User: What is the target?

Expert: It is a ribosomal protein eL8/eL30/eS12/Gadd45 domain-containing protein, or possibly one domain of it.

User: Here is its sequence: MTEDLRNALEEKKVILGSKRTLKYLKLGNVKKVIISSNAPESVKKDVEHYTKLTGIELETFDGTSKQLGIFCGKPFSISALAVVSK

The starting minibinder, 92 residues long, is: SMDEDIESVVEYLLDVLDDSEDELIEELRRALREPNPDSPAIIREIMRRLRKKMKSMDEEQRENARRIIRRLKRMLRRVLNGGGGGELDEDQ

Folding the sequences together gives this model.
């Protein structure tokens, strides 16, 4: 899980943020979605809905949105992110 | 690095601001990477729009926005000092 995300971050194949994650899910260019443990319920529901519809893998990061932001090296909290294929 | 910092700010803004703002955010990226006489106005306009958006945010979202505003303020100071910094007597 975390190794795959770290590799994707190094390859710049990650879309950060809940709005952009849902946008890219609807476009169909997403390999996997990762959400924080404390993601807002509305974000969780939308991400679960679209990942089921598209067959995209959904994983929960073992940490808060703050911890996920720190893991990604960003000065902001991240509730959801998308790993893209290309 | 400065380029990584610019990209983090841009990534945040692309997620938080409305899609209609995307063109202005791209202008911001260019204005920060290659400062020009319009750069201060572009940075100020982005900060104004983010502050407006903050009124509908929860506290965690506002905290994130405040961090980005602080980075934008530092970038604005750098751009303004670069444009007029040659006249300042800082090293004395």
């Amino acid at each position: 899980m975390t190794e795959d995300l770290r590799n994707a971050l190094e390859e710049k194949k990650v879309i950060l943020g809940s709005k952009r994650t849902l946008k890219y899910l609807k476009l169909g260019n997403v390999k996997k979605v990762i959400i924080s443990s404390n993601a807002p319920e509305s974000v969780k529901k939308d991400v679960e809905h679209y990942t089921k519809l598209t067959g995209i893998e959904l994983e929960t990061f073992d940490g808060t949105s703050k911890q996920l932001g720190i893991f990604c090296g960003k000065p902001f909290s991240i509730s959801a992110l998308a790993v893209v294929s290309k | 690095s400065m380029d990584e910092d610019i990209e983090s700010v841009v990534e945040y803004l692309l997620d938080v601001l409305d899609d209609s703002e995307d063109e202005l955010i791209e202008e911001l990226r260019r204005a920060l990477r290659e400062p020009n006489p319009d750069s201060p106005a572009i940075i100020r306009e982005i900060m104004r729009r983010l502050r407006k958006k903050m009124k509908s945010m929860d506290e965690e979202q506002r905290e994130n926005a405040r961090r980005i505003i602080r980075r934008l303020k530092r970038m604005l100071r750098r751009v303004l000092n670069g444009g007029g910094g040659g006249e300042l007597d800082e090293d004395q």

Where do they meet?

Expert: One patch of the target runs from L16 to K23 and includes the basic K19 and R20. Another is the loop from K74 to S77, with K66 nearby. The binder's first helix reaches both, its second meets the basic patch, and its fourth lies against the loop. All structures and binding effects here are computed and may be mistaken.

User: With that design as the template, what do binder mutations R67Y and I68T do?

Expert: Predicted affinity falls sharply. Binder R67 sits near the like-charged target K66, and I68 grazes target P75 and F76. The variant has no reliable pose, so neither mutation can be singled out.

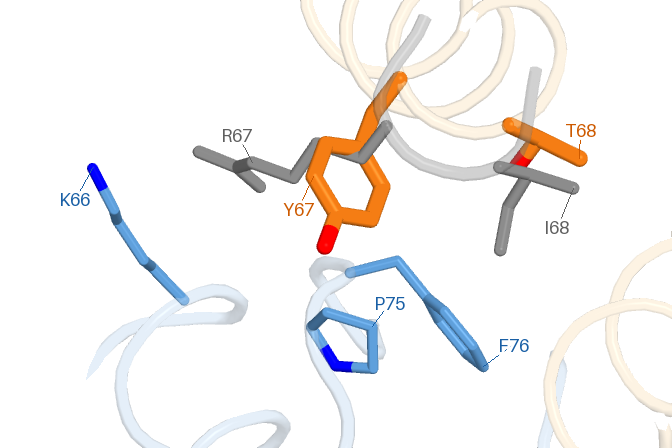
R67Y and I68T near target K66, P75 and F76, with old side chains gray, new ones orange and target residues blue. Dashes in these pictures mark polar contacts in a single prediction; the text counts only contacts that most of the models share.

User: What about E34N and E90N?

Expert: The variant ranks about level, and the template stays. Both are binder loop positions without lasting target contact, before or after.

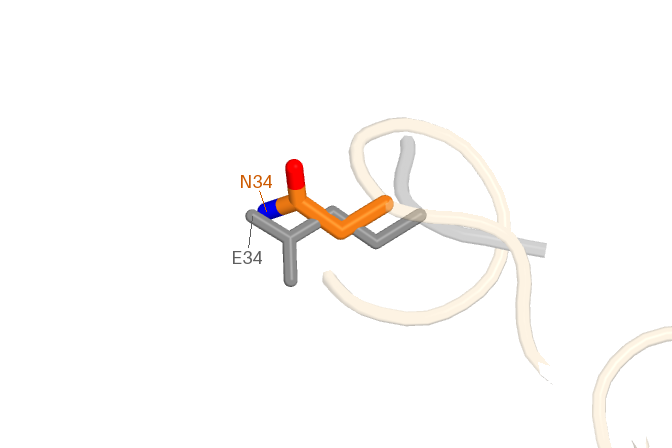
E34N, with no target residue close enough to draw.

User: And E11K, E63K and R67P?

Expert: They are predicted to impair binding severely. Binder E11 and E63 form salt bridges with target K74 and K66, and the variant cannot be placed confidently. Reversing those charges probably brings repulsion, while proline may disrupt the fourth helix.

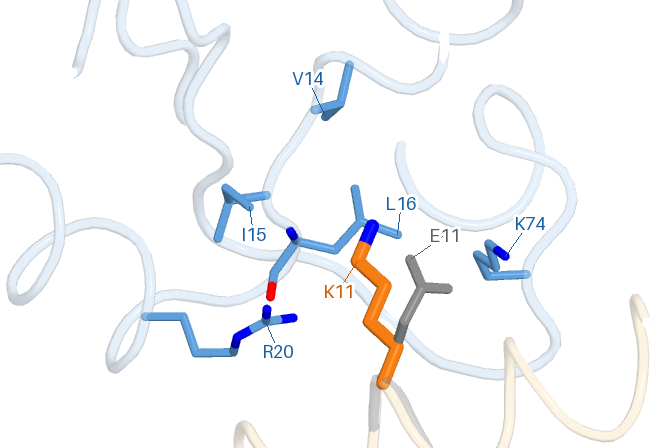
E11K, laid onto the earlier pose, near target R20 and K74.

User: How do N64S, G86D and D89P fare?

Expert: Predicted affinity rises, making this the new template. Like asparagine, binder S64 rests against target F76 and hydrogen-bonds to the S77 backbone. It no longer packs against S77, but binder E60 now does. A smaller side chain may fit better here, though the two loop mutations, which have no stable target contact, could contribute.

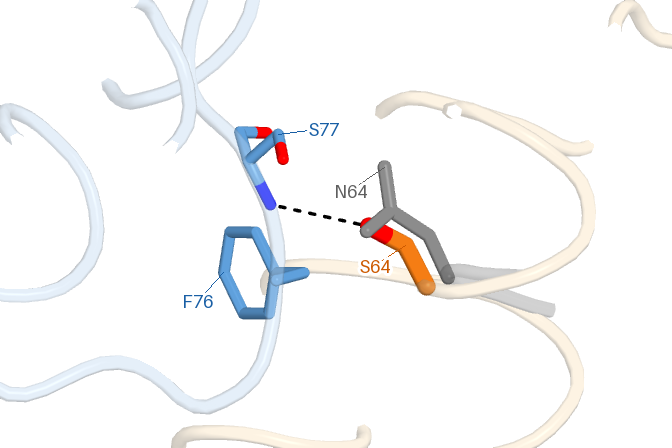
N64S beside target F76 and S77.

User: What happens with D18P and D19Q?

Expert: The modelled interaction gets weaker. Binder position 18 only brushes target K19 either way. Binder D19, however, forms salt bridges with target K19 and K23, which neutral glutamine merely grazes. The lost charge is a likely cause, although proline may also constrain the loop.

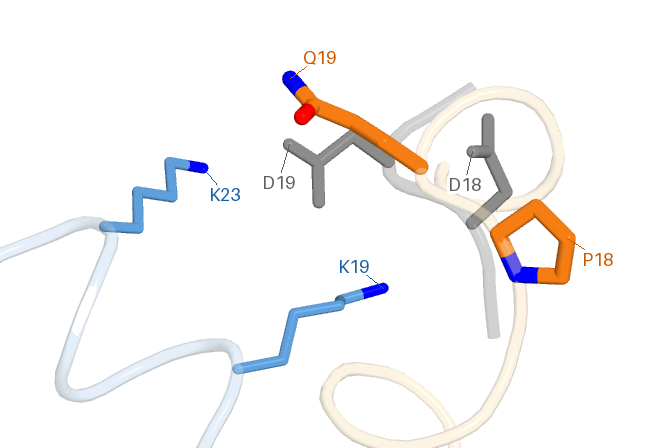
D19Q and D18P near target K19 and K23.

User: And Y12F, R67N and I68V together?

Expert: Predicted affinity is essentially unchanged, so they are not kept. Binder F12 lies against target F76 as tyrosine does, and V68 just reaches it. N67 exchanges an unfavorable charge near target K66 for a hydrogen bond to the P75 backbone, but binder E60 loses its bond to target S77. These effects may cancel.

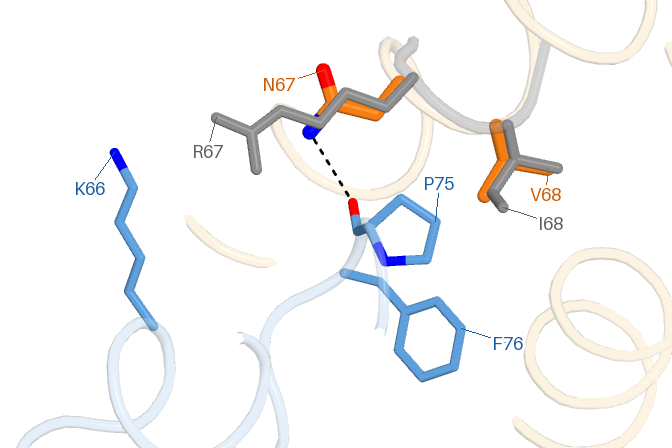
R67N and I68V near target K66, P75 and F76.

User: What do D15Q and S64Q do?

Expert: The variant ranks far lower, with no dependable pose. In the template, binder D15 nestles against target G17 and R20 and hydrogen-bonds to the backbone of K19 and R20. A short carboxylate suits the exposed amides at the start of a helix. Glutamine is longer and neutral, and might also crowd position 64.

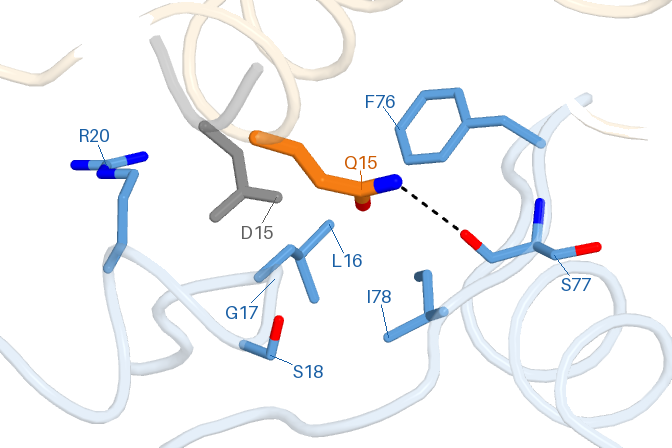
D15Q near target G17, S18 and R20.

User: How about S8Q and L14E?

Expert: The modelled interaction gets much weaker. Binder Q8 trades serine's hydrogen bond with target K74 for one to the G73 backbone, plus packing on P75. Binder E14 keeps its backbone bond to target K19 but loses leucine's packing against R20. That nonpolar contact may matter, and a new bond from binder E60 to target N38 does not rescue the variant.

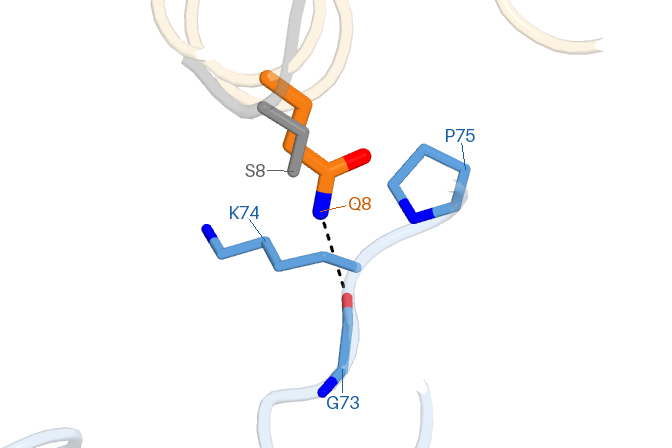
S8Q near target G73, K74 and P75.

User: What about Y12F with I42L?

Expert: This pair is predicted to improve binding and joins the template. Binder F12 still packs against target F76, suggesting the hydroxyl is dispensable, and binder S8 now leans on target P75. Position 42 has no lasting target contact. Since Y12F also appears in the earlier neutral variant, the source of the gain is unclear.

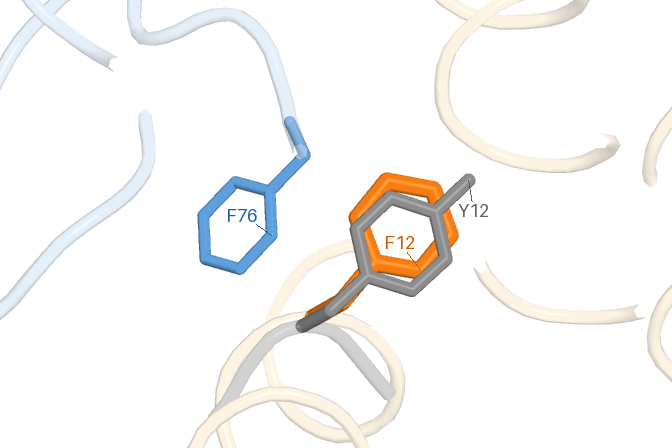
Y12F beside target F76.

User: And L14T, D19E and D22E?

Expert: Predicted affinity drops steeply. Binder T14 still touches target R20 but loses the backbone hydrogen bond to K19, and E19 pairs with target K23 but no longer with K19. Binder E22 gains a salt bridge to K23, and D15 gains packing on K19. The charges are conserved, so the geometry around K19 seems important.

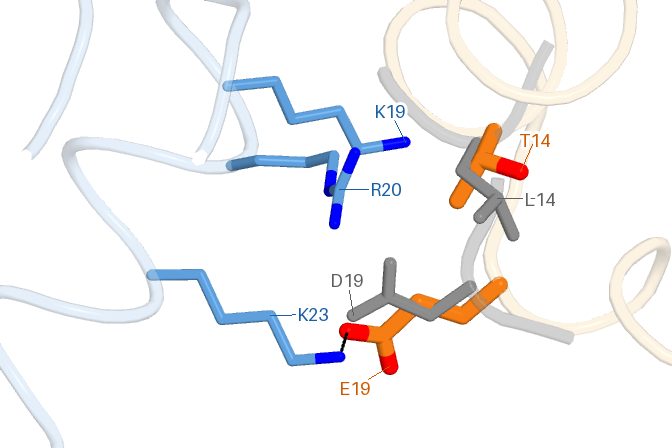
D19E and L14T near target K19, R20 and K23.

User: What comes of E11Q and S64F?

Expert: They are predicted to impair binding greatly, and the pose becomes uncertain. Binder Q11 cannot form the salt bridge to target K74. Phenylalanine lacks serine's hydroxyl for bonding to the target S77 backbone and may be too bulky. Either could be responsible.

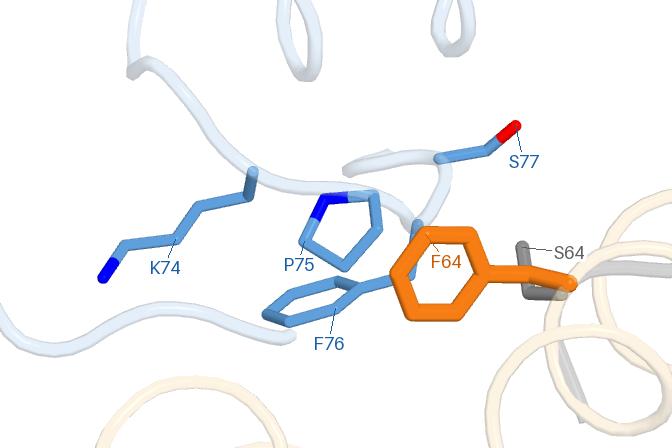
S64F, laid onto the earlier pose, near target P75, F76 and S77.

User: How do D38S and R71L compare?

Expert: The variant ranks higher and becomes the template. Binder position 38 makes no persistent target contact, and L71 only skims target P75, where arginine packs against it. The contacts do not explain the gain, though shedding a positive charge near a lysine-rich surface could help.

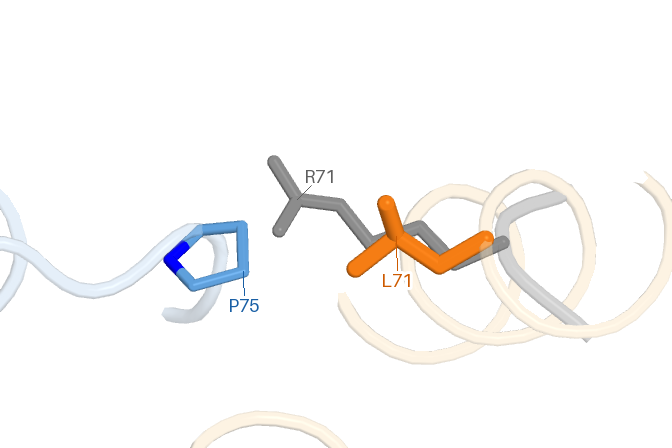
R71L near target P75.

User: What about I46L and S64N?

Expert: Predicted affinity falls. Binder position 46 stays clear of the target. N64 keeps the F76 contact and the bond to the S77 backbone, and adds packing on S77, so extra contact need not mean a better fit.

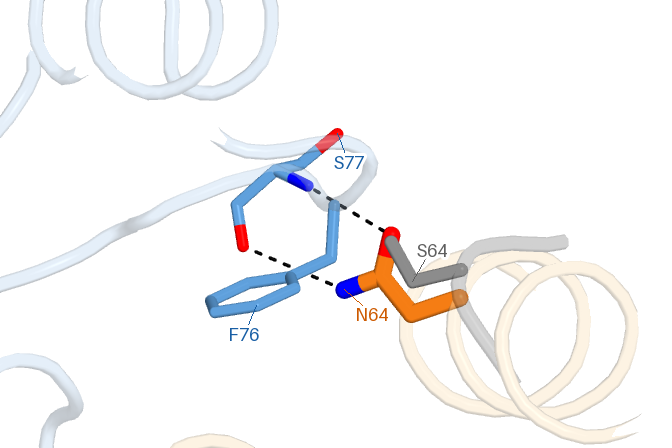
S64N beside target F76 and S77.

User: And S64N with I68V?

Expert: This also ranks below the template. Binder N64 makes the same contacts as in the previous variant, V68 loses a faint touch on target P75, and binder S8 hydrogen-bonds to target K74. With S64N common to both, serine looks preferable, although no variant isolates it.

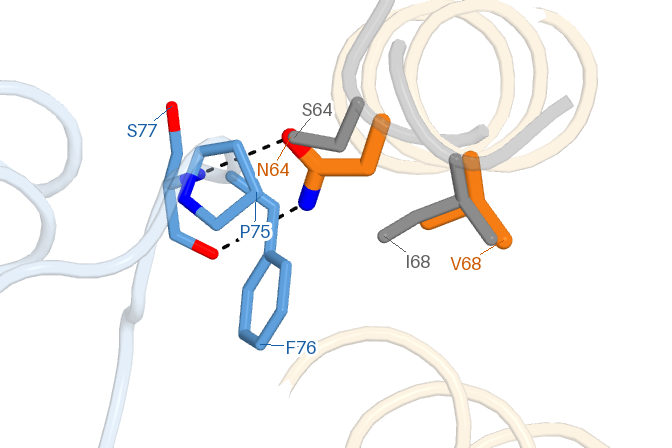
S64N and I68V near target P75, F76 and S77.

User: What do E60Y and I68V do?

Expert: The modelled interaction weakens greatly. Binder E60 hydrogen-bonds to and packs against target S77, whereas neither Y60 nor V68 holds a target contact. Because I68V also occurs in a neutral variant, the tyrosine is the likelier cause.

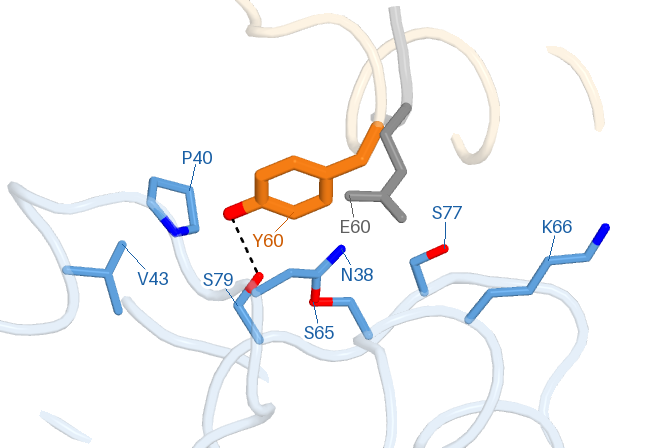
E60Y near target N38, K66 and S77.

User: And E11Y, L17Y and D22N?

Expert: The variant ranks much lower. Binder Y11 gives up the salt bridge to target K74 for glancing contacts, and N22 loses the one that D22 makes with target K23 in this template. Y17 keeps its backbone bond to target K19, but binder L14 and D19 lose their links to that lysine. Removing acids probably loosens both patches.

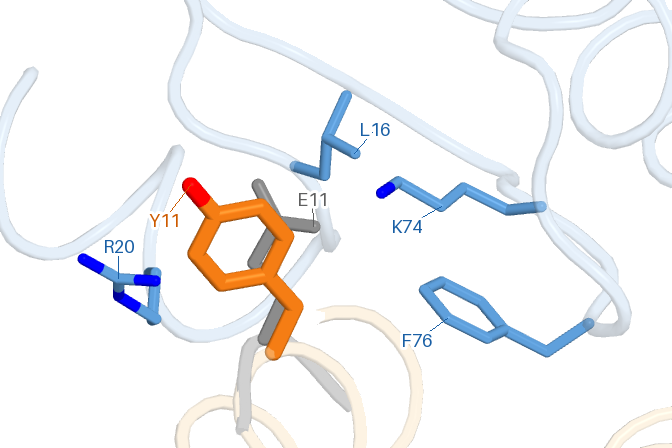
E11Y near target L16, R20, K74 and F76.

User: Which design is best overall?

Expert: The one carrying Y12F, D38S, I42L, N64S, R71L, G86D and D89P. It ranks far above the start, with a confidently modelled interface.

Its sequence is: SMDEDIESVVEFLLDVLDDSEDELIEELRRALREPNPSSPALIREIMRRLRKKMKSMDEEQRESARRIIRLLKRMLRRVLNGGGGDELPEDQ

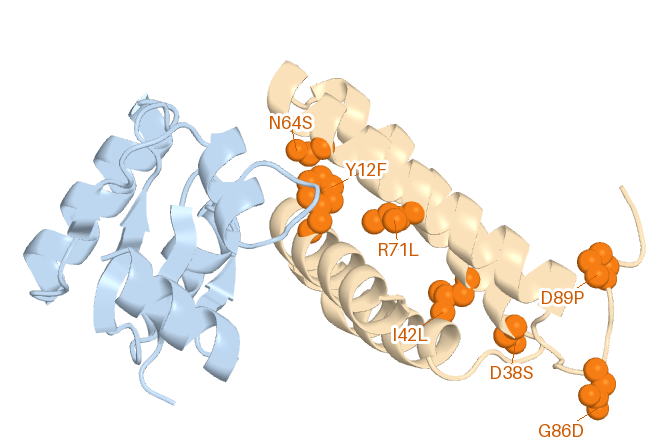
The final complex, with the target pale blue, the binder pale orange and side chains that differ from the start as orange spheres.

User: What does this target want from a binder?

Expert: The predictions favor acids facing its basic surface: binder E11 for target K74, D19 for K19 and K23, D22 for K23, and D15 against the backbone from S18 to R20. Binder L14 adds a nonpolar contact with target R20, and the backbones of L14 and L17 hold K19.

At target F76 and S77, they favor an aromatic ring at binder position 12, a small hydrogen-bonding serine at 64 and glutamate at 60. Avoid neutralizing or reversing the interface acids, lengthening D19, replacing L14 with a polar residue, or adding bulk at 60 or 64. Every variant combines mutations, so these preferences are inferences.